A leucine in a loop crowded with arginines is the first thing to notice on this target, the recombinase zinc beta ribbon domain-containing protein from Micromonosporaceae. Beside it runs a strand rich in valine, so a binder here meets greasy surface edged with positive charge. The binder is a small helical protein of 73 residues. All structures here are computed models, and every shift in binding is a prediction, not a measurement.

The target sequence: MGIMVTAQPRGSRSDPYFLRGLLYCGERRLVPVYSARSARYYACPNLRCRRLLVLAEEIEQLVWGRYVQLNADAADTVSRDRRRDALLTVLQGVRIGASLNDLDFSWRD

The starting binder: QIVLSPRAERFYERVMRNYEENGDVEPIDEEGADDFLAVMFARSAEDNPELEAIKREAPSPEEFVDQGLRLLQ

Co-folded model of the target and the binder:
Amino acid sequence: MGIMVTAQPRGSRSDPYFLRGLLYCGERRLVPVYSARSARYYACPNLRCRRLLVLAEEIEQLVWGRYVQLNADAADTVSRDRRRDALLTVLQGVRIGASLNDLDFSWRD
Amino acid sequence: QIVLSPRAERFYERVMRNYEENGDVEPIDEEGADDFLAVMFARSAEDNPELEAIKREAPSPEEFVDQGLRLLQ
């Protein structure tokens, strides 16, 4: 009995929003969205938010960079398609303050 | 002035209902992305004079989304 499973592990391209469910603006969880021009965003569902959109690549680089800074040895073994799994073991969420320089990380105990 | 289709409005409402009910939202794919953004920007324009001005001047929902994205960056 052979199951033809030749699929590679899912990478960032198959589920590119590795911060899905982890990002907040205030108390509102951000929603992953595409632009039709292939740009990726996390959108704030609060329509009065002056930011509304966060460029996904930018926030993802900032959050992953923080993970690497705090977990250097573990990070060396994490491929791009496994970043979400790695983050979920240590991170409850990230709140974005006044700017992307103002991130409040809620780490798991 | 842009008039958004009932299809786009229903799509936006469905996405937001799912988000509110489930709390963990699947990424919106390319088919729905412009519809979602267009409705989001149009509704936010009620409290954002810069978006309202773009909405008033844009010749199409696609251009409204393009200009809205430019504004918000």

The leucine is target Leu52, the strand runs through target Val31 to Ser35, and the arginines include target Arg20, Arg29, Arg37 and Arg48. Each step tests replacements on the parent, the best design so far.

## Step 1: Asp24, Ile28, Phe36, Ser44

Would a variant with Asp24 to Gly, Ile28 to Glu, Phe36 to Asp and Ser44 to Tyr be predicted to bind the target weaker than the parent, or stronger? In the parent, loop residue Asp24 forms a salt bridge with target Arg20. Ile28, also in the loop, pairs backbone to backbone with target Pro32 and lies against Val33, which helix 2 residue Phe36 also covers. Further along that helix, Ser44 hydrogen-bonds to the backbone of target Leu47 and touches Leu47 and Leu52.

Much weaker, by prediction, so the parent stays. The model finds no reliable placement for the variant. A likely reason is that Glu28 and Asp36 bring charge to a greasy valine surface.

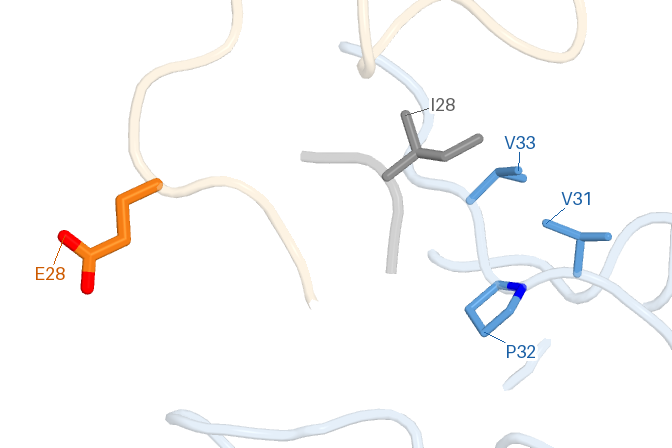
Ile28 to Glu, with the old side chain gray, the new one orange and target Val31, Pro32 and Val33 blue, the variant laid onto the parent's pose. The close-ups each come from a single predicted structure, whose polar contacts are dashed; the description keeps to bonds found in a majority of the models.

## Step 2: Tyr19, Asp24, Asp47

How does the variant with Tyr19 to His, Asp24 to Gly and Asp47 to Ser stack up against the parent on predicted binding? Tyr19, on helix 1, hydrogen-bonds to the backbone of target Arg29 and lies against Arg29, Val31 and Pro45. Asp24 and Asp47 form salt bridges with target Arg20 and Arg48.

Ahead of it, the prediction says, and it becomes the new parent. His19 keeps the hydrogen bond and its contact with Arg29 and Val31, but leaves Pro45. Gly24 pairs backbone to backbone with target Gly21, while Ser47 only grazes target Leu47 and Arg48. Two salt bridges are gone, so the gain may owe something to the new backbone pairing; the three replacements cannot be separated.

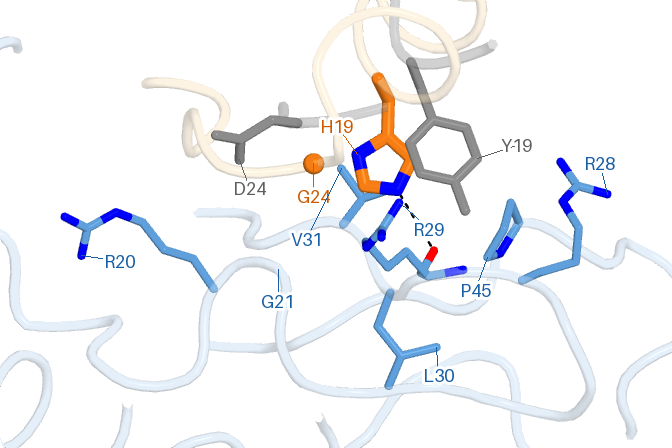
Tyr19 to His and Asp24 to Gly, with target Arg20, Gly21, Arg28, Arg29, Leu30, Val31 and Pro45.

## Step 3: Met16, Glu20, Ile28, Leu72

Does combining Met16 to Tyr, Glu20 to Leu, Ile28 to Val and Leu72 to Glu tend to improve or spoil predicted binding to the target? On helix 1, Met16 rests on target Pro45 and Glu20 forms a salt bridge with Arg28. Ile28 contacts Val31 and Val33 and pairs with the backbone of Pro32 and Tyr34. Leu72, on helix 4, covers Leu52 and Leu53.

It is predicted to spoil it badly, and the parent stays. No dependable pose emerges. Glu72 would set a charge against two leucines, a plausible contributor.

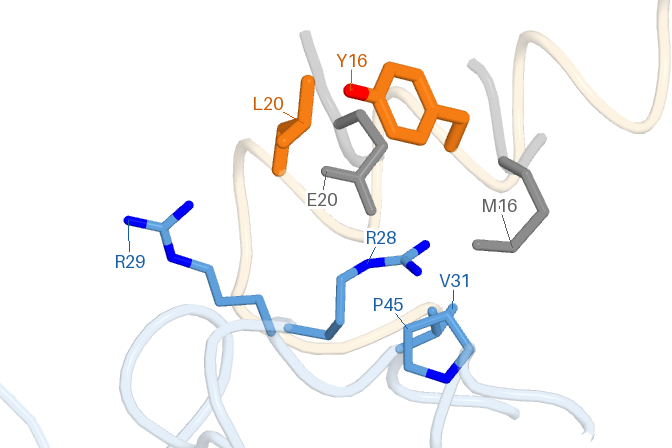
Met16 to Tyr and Glu20 to Leu, laid onto the parent's pose, with target Arg28, Arg29, Val31 and Pro45.

## Step 4: Asp29, Phe36, Glu62, Val65

Is the set Asp29 to Gly, Phe36 to Leu, Glu62 to His and Val65 to Phe expected to be deleterious to binding of the target? Loop residue Asp29 forms a salt bridge with target Arg10, and Phe36 covers Val33. Glu62 and Val65, on helix 4, make only light contact with Arg37.

Yes, strongly deleterious by prediction; the parent is unchanged. The model cannot settle on a pose. Losing the negative charge that faces Arg10 may contribute, though nothing isolates it.

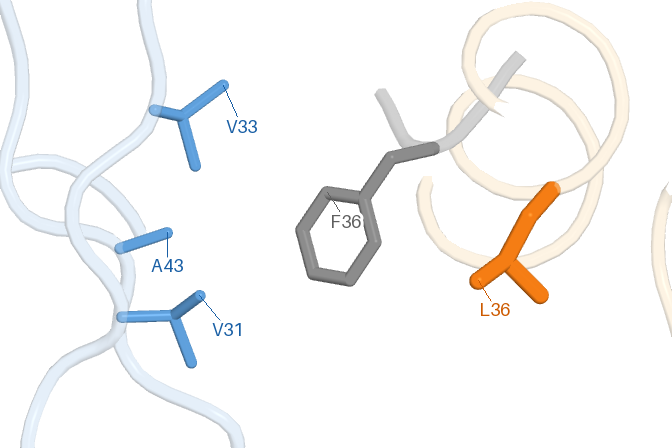
Phe36 to Leu, laid onto the parent's pose, with target Val31, Val33 and Ala43.

## Step 5: Glu31, Ala33, Arg43, Leu51

How would predicted binding to the target shift if the binder took on Glu31 to Arg, Ala33 to Gly, Arg43 to Glu and Leu51 to Ala? On helix 2, Glu31 has no steady contact, Ala33 brushes target Val33 and Tyr34, and Arg43 lies along Leu47. Leu51, on helix 3, brushes Leu52.

It would probably weaken a great deal, so the parent stays. The binder shifts on the target. Glu43 and Ala51 lose their contacts, and His19 loses its hold on Arg29, while Leu4 and Tyr12 pick up new contacts. Glu43 is shorter than arginine, which may explain why it no longer reaches Leu47.

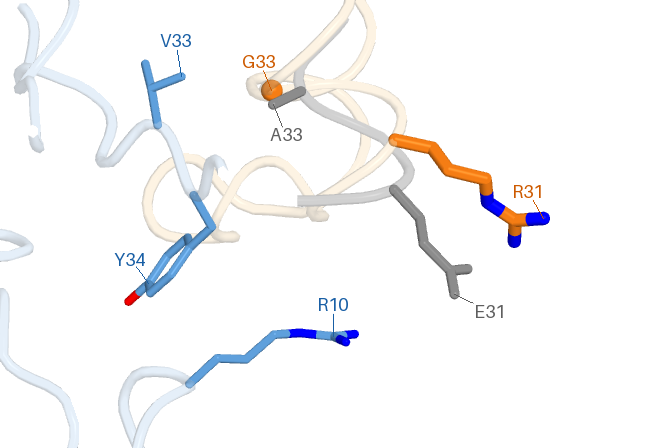
Ala33 to Gly and Glu31 to Arg, with target Arg10, Val33 and Tyr34.

## Step 6: Phe11, Ile28, Met40, Ser44

Would a variant with Phe11 to Ile, Ile28 to Val, Met40 to Phe and Ser44 to Ala be predicted to bind weaker than the parent, or stronger? Phe11, on helix 1, has no steady contact with the target. Ile28 contacts target Val31 and Val33 and pairs with the backbone of Pro32 and Tyr34. Met40, on helix 2, sits on Ala43, and Ser44 hydrogen-bonds to the backbone of Leu47 while touching Leu52.

Stronger, the prediction says, and this is the new parent. Phe40 now reaches target Ala43, Cys44, Leu47, Leu52 and Leu53. Val28 touches Tyr17, Pro32 and Tyr34, and Ala44 keeps Leu52 without the hydrogen bond. The broad aromatic face of Phe40 probably suits this greasy patch, but it was not tested alone.

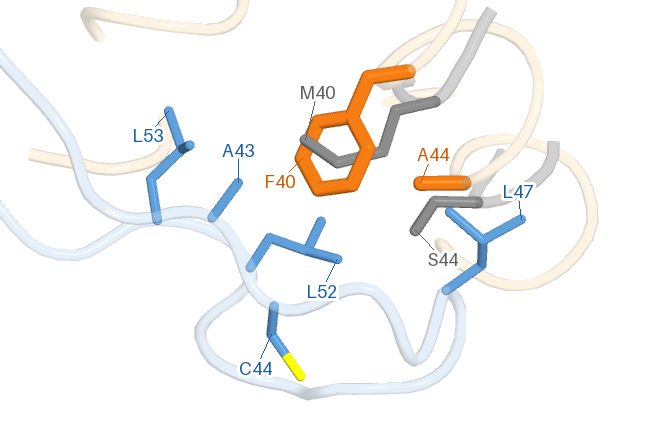
Met40 to Phe and Ser44 to Ala, with target Ala43, Cys44, Leu47, Leu52 and Leu53.

## Step 7: Asp29, Gly32, Glu46, Glu52

How does the variant with Asp29 to Glu, Gly32 to His, Glu46 to Ala and Glu52 to Ala compare with the parent on predicted binding? Asp29 just brushes target Tyr34. Gly32 and Glu46, on helix 2, and Glu52, on helix 3, have no steady contact.

Ahead of it, by prediction, so it becomes the parent. None of the four new residues holds the target. Elsewhere, Pro27 now rests on target Tyr17 and Pro32 and Phe36 on Val31, while Met16 leaves Pro45 and Ala33 leaves Tyr34. These mixed changes do not clearly explain the gain.

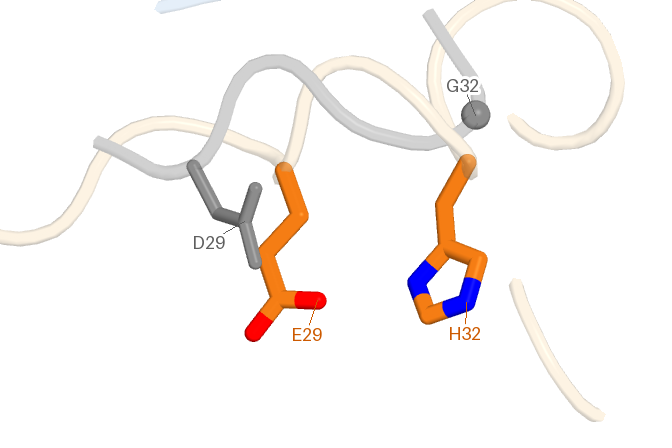
Asp29 to Glu and Gly32 to His, with no target residue close enough to be drawn.

## Step 8: Tyr12, Glu30, Ala44, Glu62

Does the combination of Tyr12 to Asp, Glu30 to Asp, Ala44 to Thr and Glu62 to Arg tend to improve or spoil predicted binding? Tyr12, on helix 1, brushes target Leu47. Glu30 lies against Tyr34, Ala44 against Leu52, and Glu62 brushes Arg37.

It is predicted to spoil it severely, and the parent stays. The model offers no trustworthy pose. Arg62 would bring positive charge towards target Arg37, a possible source of repulsion.

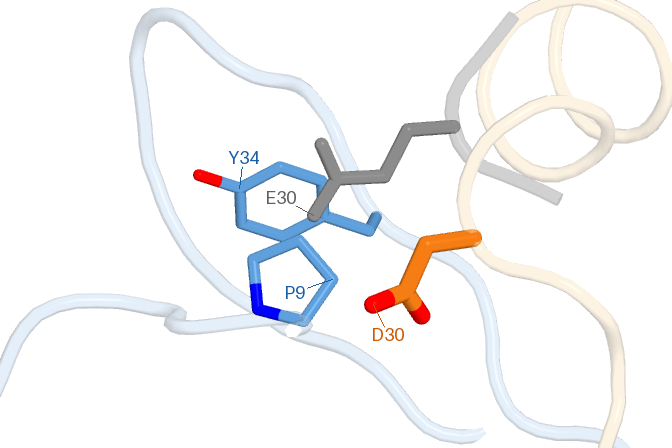
Glu30 to Asp, with target Pro9 and Tyr34.

## Step 9: Ala33, Phe41, Ala44, Asp66

Is the set Ala33 to Leu, Phe41 to Val, Ala44 to Ser and Asp66 to Thr expected to be deleterious to binding of the target? Ala33 brushes target Val33 and Tyr34, Phe41 covers Leu53, and Ala44 touches Leu52. Asp66, on helix 4, forms a salt bridge with Arg37.

Yes, markedly so by prediction; the parent holds. Leu33 gains fuller contact with Val33 and Tyr34, and Ser44 keeps Leu52, but Val41 and Thr66 lose their partners. Thr66 has no charge to offer Arg37, which may be part of the cost.

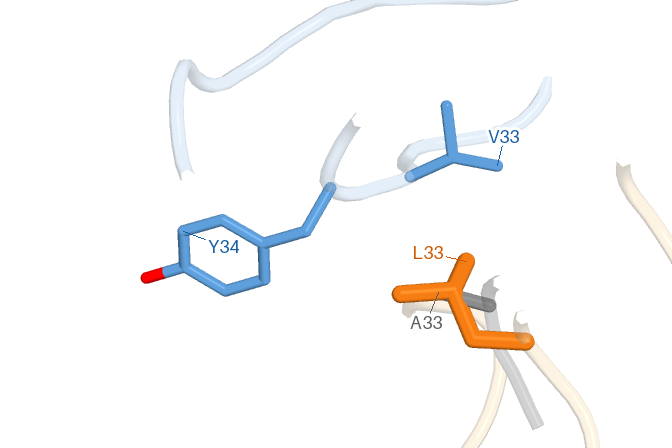
Ala33 to Leu, with target Val33 and Tyr34.

## Step 10: Glu20, Asp34, Leu37, Arg43

How would predicted binding shift if the binder took on Glu20 to Gln, Asp34 to His, Leu37 to Ile and Arg43 to Phe? Glu20 forms a salt bridge with target Arg28, and Asp34, on helix 2, forms one with Arg37. Leu37 rests on Val33 and Arg43 on Leu47.

It would probably weaken sharply, leaving the parent in place. The variant has no reliable pose. Removing the negative charge opposite Arg37 may be one cause among the four replacements.

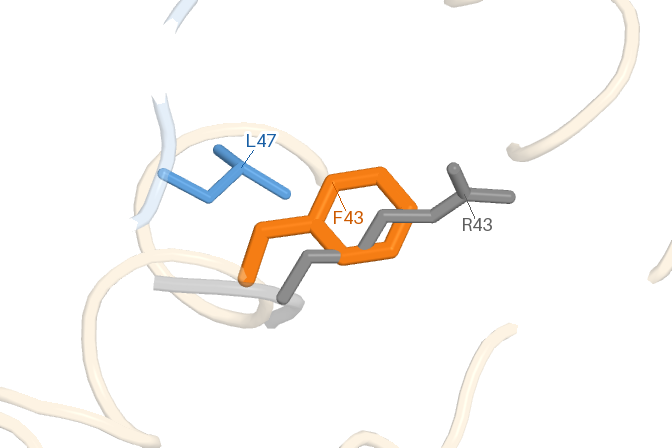
Arg43 to Phe, with target Leu47.

## Step 11: Tyr12, Glu20, Pro27, Ala33

Would a variant with Tyr12 to Leu, Glu20 to Arg, Pro27 to Glu and Ala33 to Phe be predicted to bind weaker than the parent, or stronger? Tyr12 brushes target Leu47, Glu20 forms a salt bridge with Arg28, loop residue Pro27 rests on Tyr17 and Pro32, and Ala33 brushes Val33 and Tyr34.

Far weaker, by prediction, and the parent stays. Once more the model commits to no pose. Arg20 of the binder would face target Arg28 with like charge, a probable handicap.

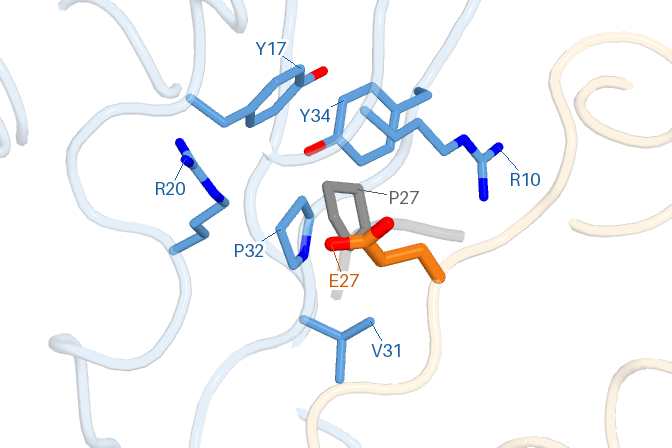
Pro27 to Glu, with target Arg10, Tyr17, Arg20, Val31, Pro32 and Tyr34.

## Step 12: His19, Ala33, Ala44

How does the variant with His19 to Phe, Ala33 to Ser and Ala44 to Tyr stack up against the parent on predicted binding? His19 hydrogen-bonds to the backbone of target Arg29 and touches Arg29, Leu30 and Val31. Ala33 brushes Val33 and Tyr34, and Ala44 touches Leu52.

Far behind it, by prediction; the parent stays. Phe19 keeps the packing and adds Pro32, Ser33 hydrogen-bonds to the backbone of Tyr34, and Tyr44 adds Leu47. Yet backbone hydrogen bonds from Gly23 to Arg29 and Val25 to Arg20 disappear. Phenylalanine's side chain also cannot replace histidine's hydrogen bond, which may matter here.

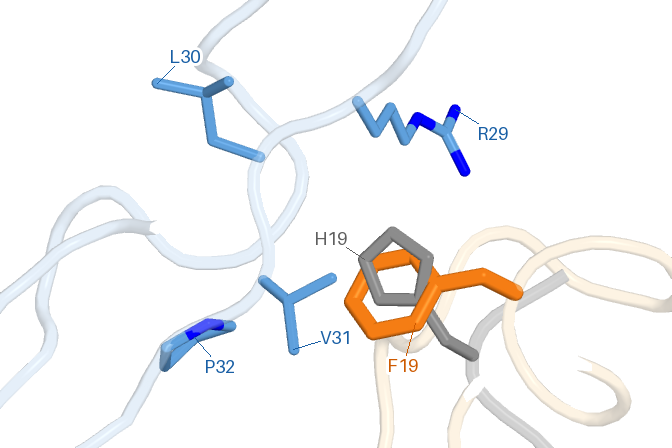
His19 to Phe, with target Arg29, Leu30, Val31 and Pro32.

## Step 13: Pro27, Phe41, Val65

Does the set Pro27 to Glu, Phe41 to Gln and Val65 to Thr tend to improve or spoil predicted binding? Pro27 rests on target Tyr17 and Pro32, Phe41 covers Leu53, and Val65 brushes Arg37.

It is predicted to spoil it heavily, so the parent remains. Glu27 gains a salt bridge with Arg13 and keeps its old contacts, and Thr65 moves onto Leu53. But the pose shifts, Gln41 only grazes Leu53, and Asp66 loses Arg37. Polar glutamine is probably a poorer match for Leu53 than phenylalanine.

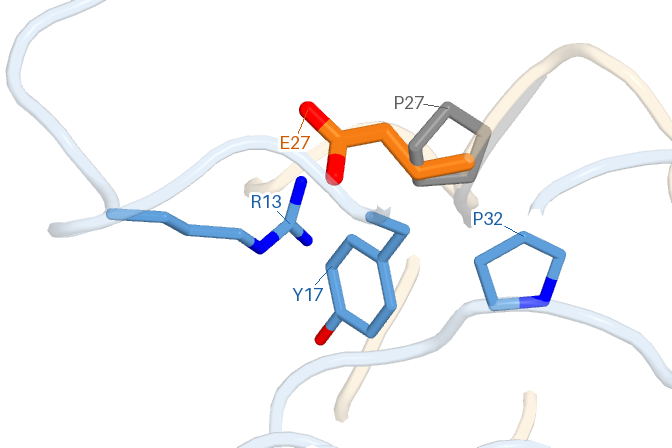
Pro27 to Glu, with target Arg13, Tyr17 and Pro32.

## Step 14: His19, Arg43, Leu69, Leu72

Is the combination His19 to Arg, Arg43 to Ile, Leu69 to Arg and Leu72 to Ala expected to be deleterious to binding? His19 hydrogen-bonds to the backbone of target Arg29, and Arg43 lies along Leu47. On helix 4, Leu69 covers Tyr41 and Leu72 covers Leu52 and Leu53.

Yes, strongly deleterious by prediction, and the parent is kept. The model gives no firm pose. Arg19 would add positive charge beside Arg29, a plausible problem.

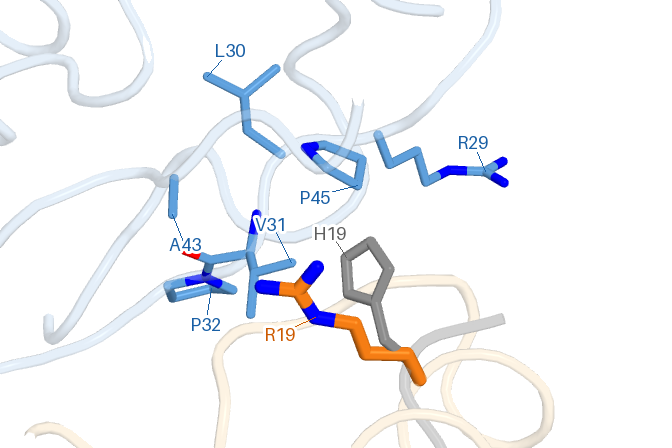
His19 to Arg, laid onto the parent's pose, with target Arg29, Leu30, Val31, Pro32, Ala43 and Pro45.

## Step 15: Phe41, Asn48, Leu69, Gln73

How would predicted binding shift if the binder took on Phe41 to Tyr, Asn48 to Trp, Leu69 to Ser and Gln73 to Leu? Phe41 covers target Leu53, Asn48 brushes Leu52, and Leu69 rests on Tyr41. Gln73, at the chain's end, hydrogen-bonds to Ser38 and Tyr41.

It would likely weaken, plainly but less drastically than in the step before; the parent stays. Tyr41 of the binder keeps Leu53, and Trp48 gains contacts with Cys49, Arg50 and Leu52 plus a hydrogen bond to the backbone of Leu47. Ser69 loses target Tyr41, and Leu73 loses both hydrogen bonds. Small, polar Ser69 probably cannot replace leucine's greasy contact.

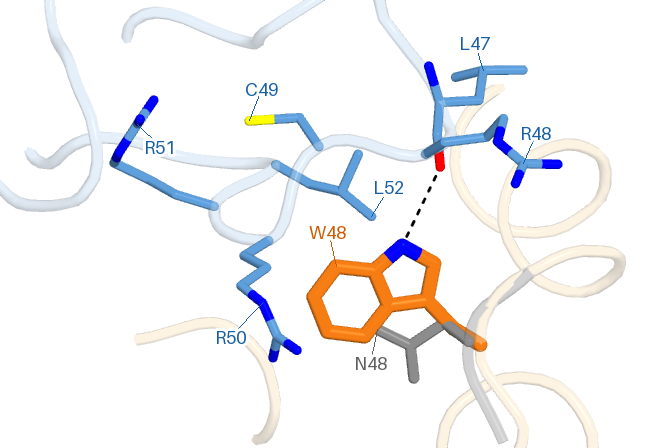
Asn48 to Trp, with target Leu47, Arg48, Cys49, Arg50, Arg51 and Leu52.

## Step 16: Glu20, Pro27, Val65

Would a variant with Glu20 to Asn, Pro27 to Lys and Val65 to Ile be predicted to bind weaker than the parent, or stronger? Glu20 forms a salt bridge with target Arg28, Pro27 rests on Tyr17 and Pro32, and Val65 brushes Arg37.

Probably neither; the two are predicted to be roughly equal, and the parent is retained. Asn20 only grazes Arg28, but Lys27 and Ile65 keep the old contacts. Met16 regains Pro45 and Glu62 settles against Arg37, which may offset the lost salt bridge.

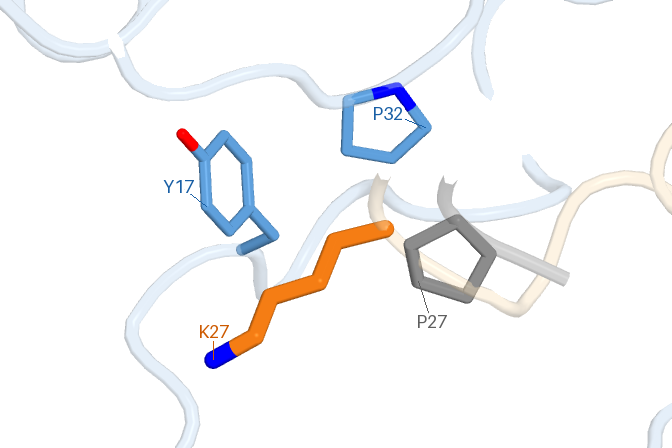
Pro27 to Lys, with target Tyr17 and Pro32.

## Step 17: His19, Ala44, Ser47

How does the variant with His19 to Phe, Ala44 to Arg and Ser47 to Asp compare with the parent on predicted binding? His19 hydrogen-bonds to the backbone of target Arg29, Ala44 touches Leu52, and Ser47 lies against Arg48.

Behind it, by a plain margin in the prediction; the parent stays. Arg44 hydrogen-bonds to the backbone of target Cys44 and Pro45 and touches Leu47 and Leu52, but Asp47 makes no steady contact. Phe19 packs against Arg29, Val31 and Pro32 without histidine's hydrogen bond, again a possible cost.

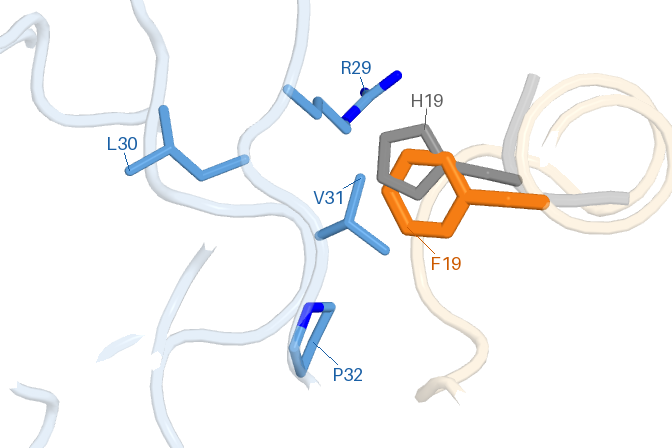
His19 to Phe, with target Arg29, Leu30, Val31 and Pro32.

## Step 18: Tyr12, Phe41, Leu69

Does the set Tyr12 to Phe, Phe41 to Asp and Leu69 to Met tend to improve or spoil predicted binding? Tyr12 brushes target Leu47, Phe41 covers Leu53, and Leu69 covers Tyr41.

It is predicted to spoil it greatly, and the parent stands. No pose can be relied on. Asp41 would put a charge against greasy Leu53, a likely contributor.

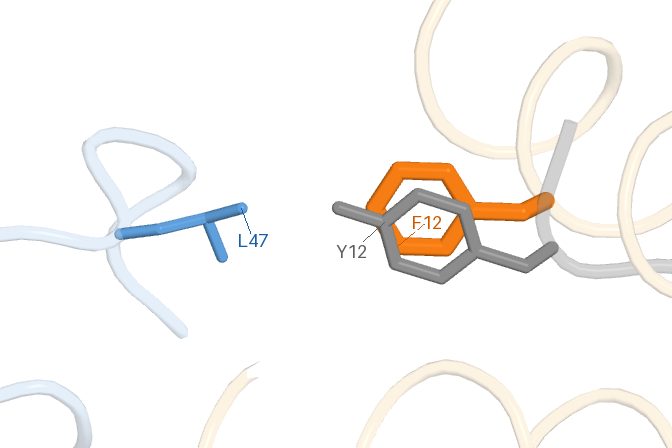
Tyr12 to Phe, laid onto the parent's pose, with target Leu47.

## The best design

The best design overall is the one from step 7, which carries the replacements of steps 2, 6 and 7. It is predicted to bind far better than the starting design, and its modelled interface is confident.

The final binder: QIVLSPRAERIYERVMRNHEENGGVEPVEEEHADDFLAVFFARAAASNPELAAIKREAPSPEEFVDQGLRLLQ

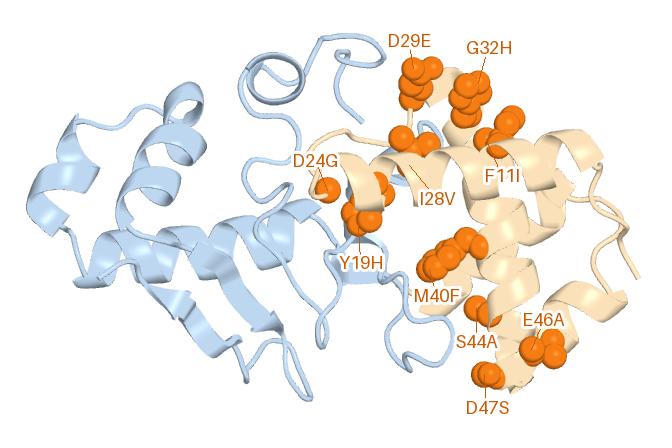
The whole final complex, target pale blue and binder pale orange, with side chains that differ from the start as orange spheres.

## What this target wants from a binder

The predictions favor a greasy core on helices 2 and 4. Phe36 and Leu37 cover the valine strand, Phe40 and Phe41 cover the patch around target Leu52 and Leu53, and Leu69 and Leu72 cover Tyr41 and the two leucines. Charged or smaller residues at several of these positions appear only in weaker sets. At position 44, small Ala fits beside Leu52; every later replacement there belongs to a losing set.

Around this core, His19 offers both packing and a hydrogen bond to the backbone of Arg29, and Asp34 and Asp66 answer Arg37. Arg43 is worth keeping along Leu47. Not every salt bridge is essential: the parent improved while losing those at 24 and 47, and Asn20 was tolerated in a level set. Pro27 suits its place beside Tyr17 and Pro32, though Lys was tolerated there too.

What the predictions advise against is acid facing the valines and leucines and, Lys27 aside, added positive charge near the arginines. Since replacements always came in groups, these remain leanings about single positions, not proofs.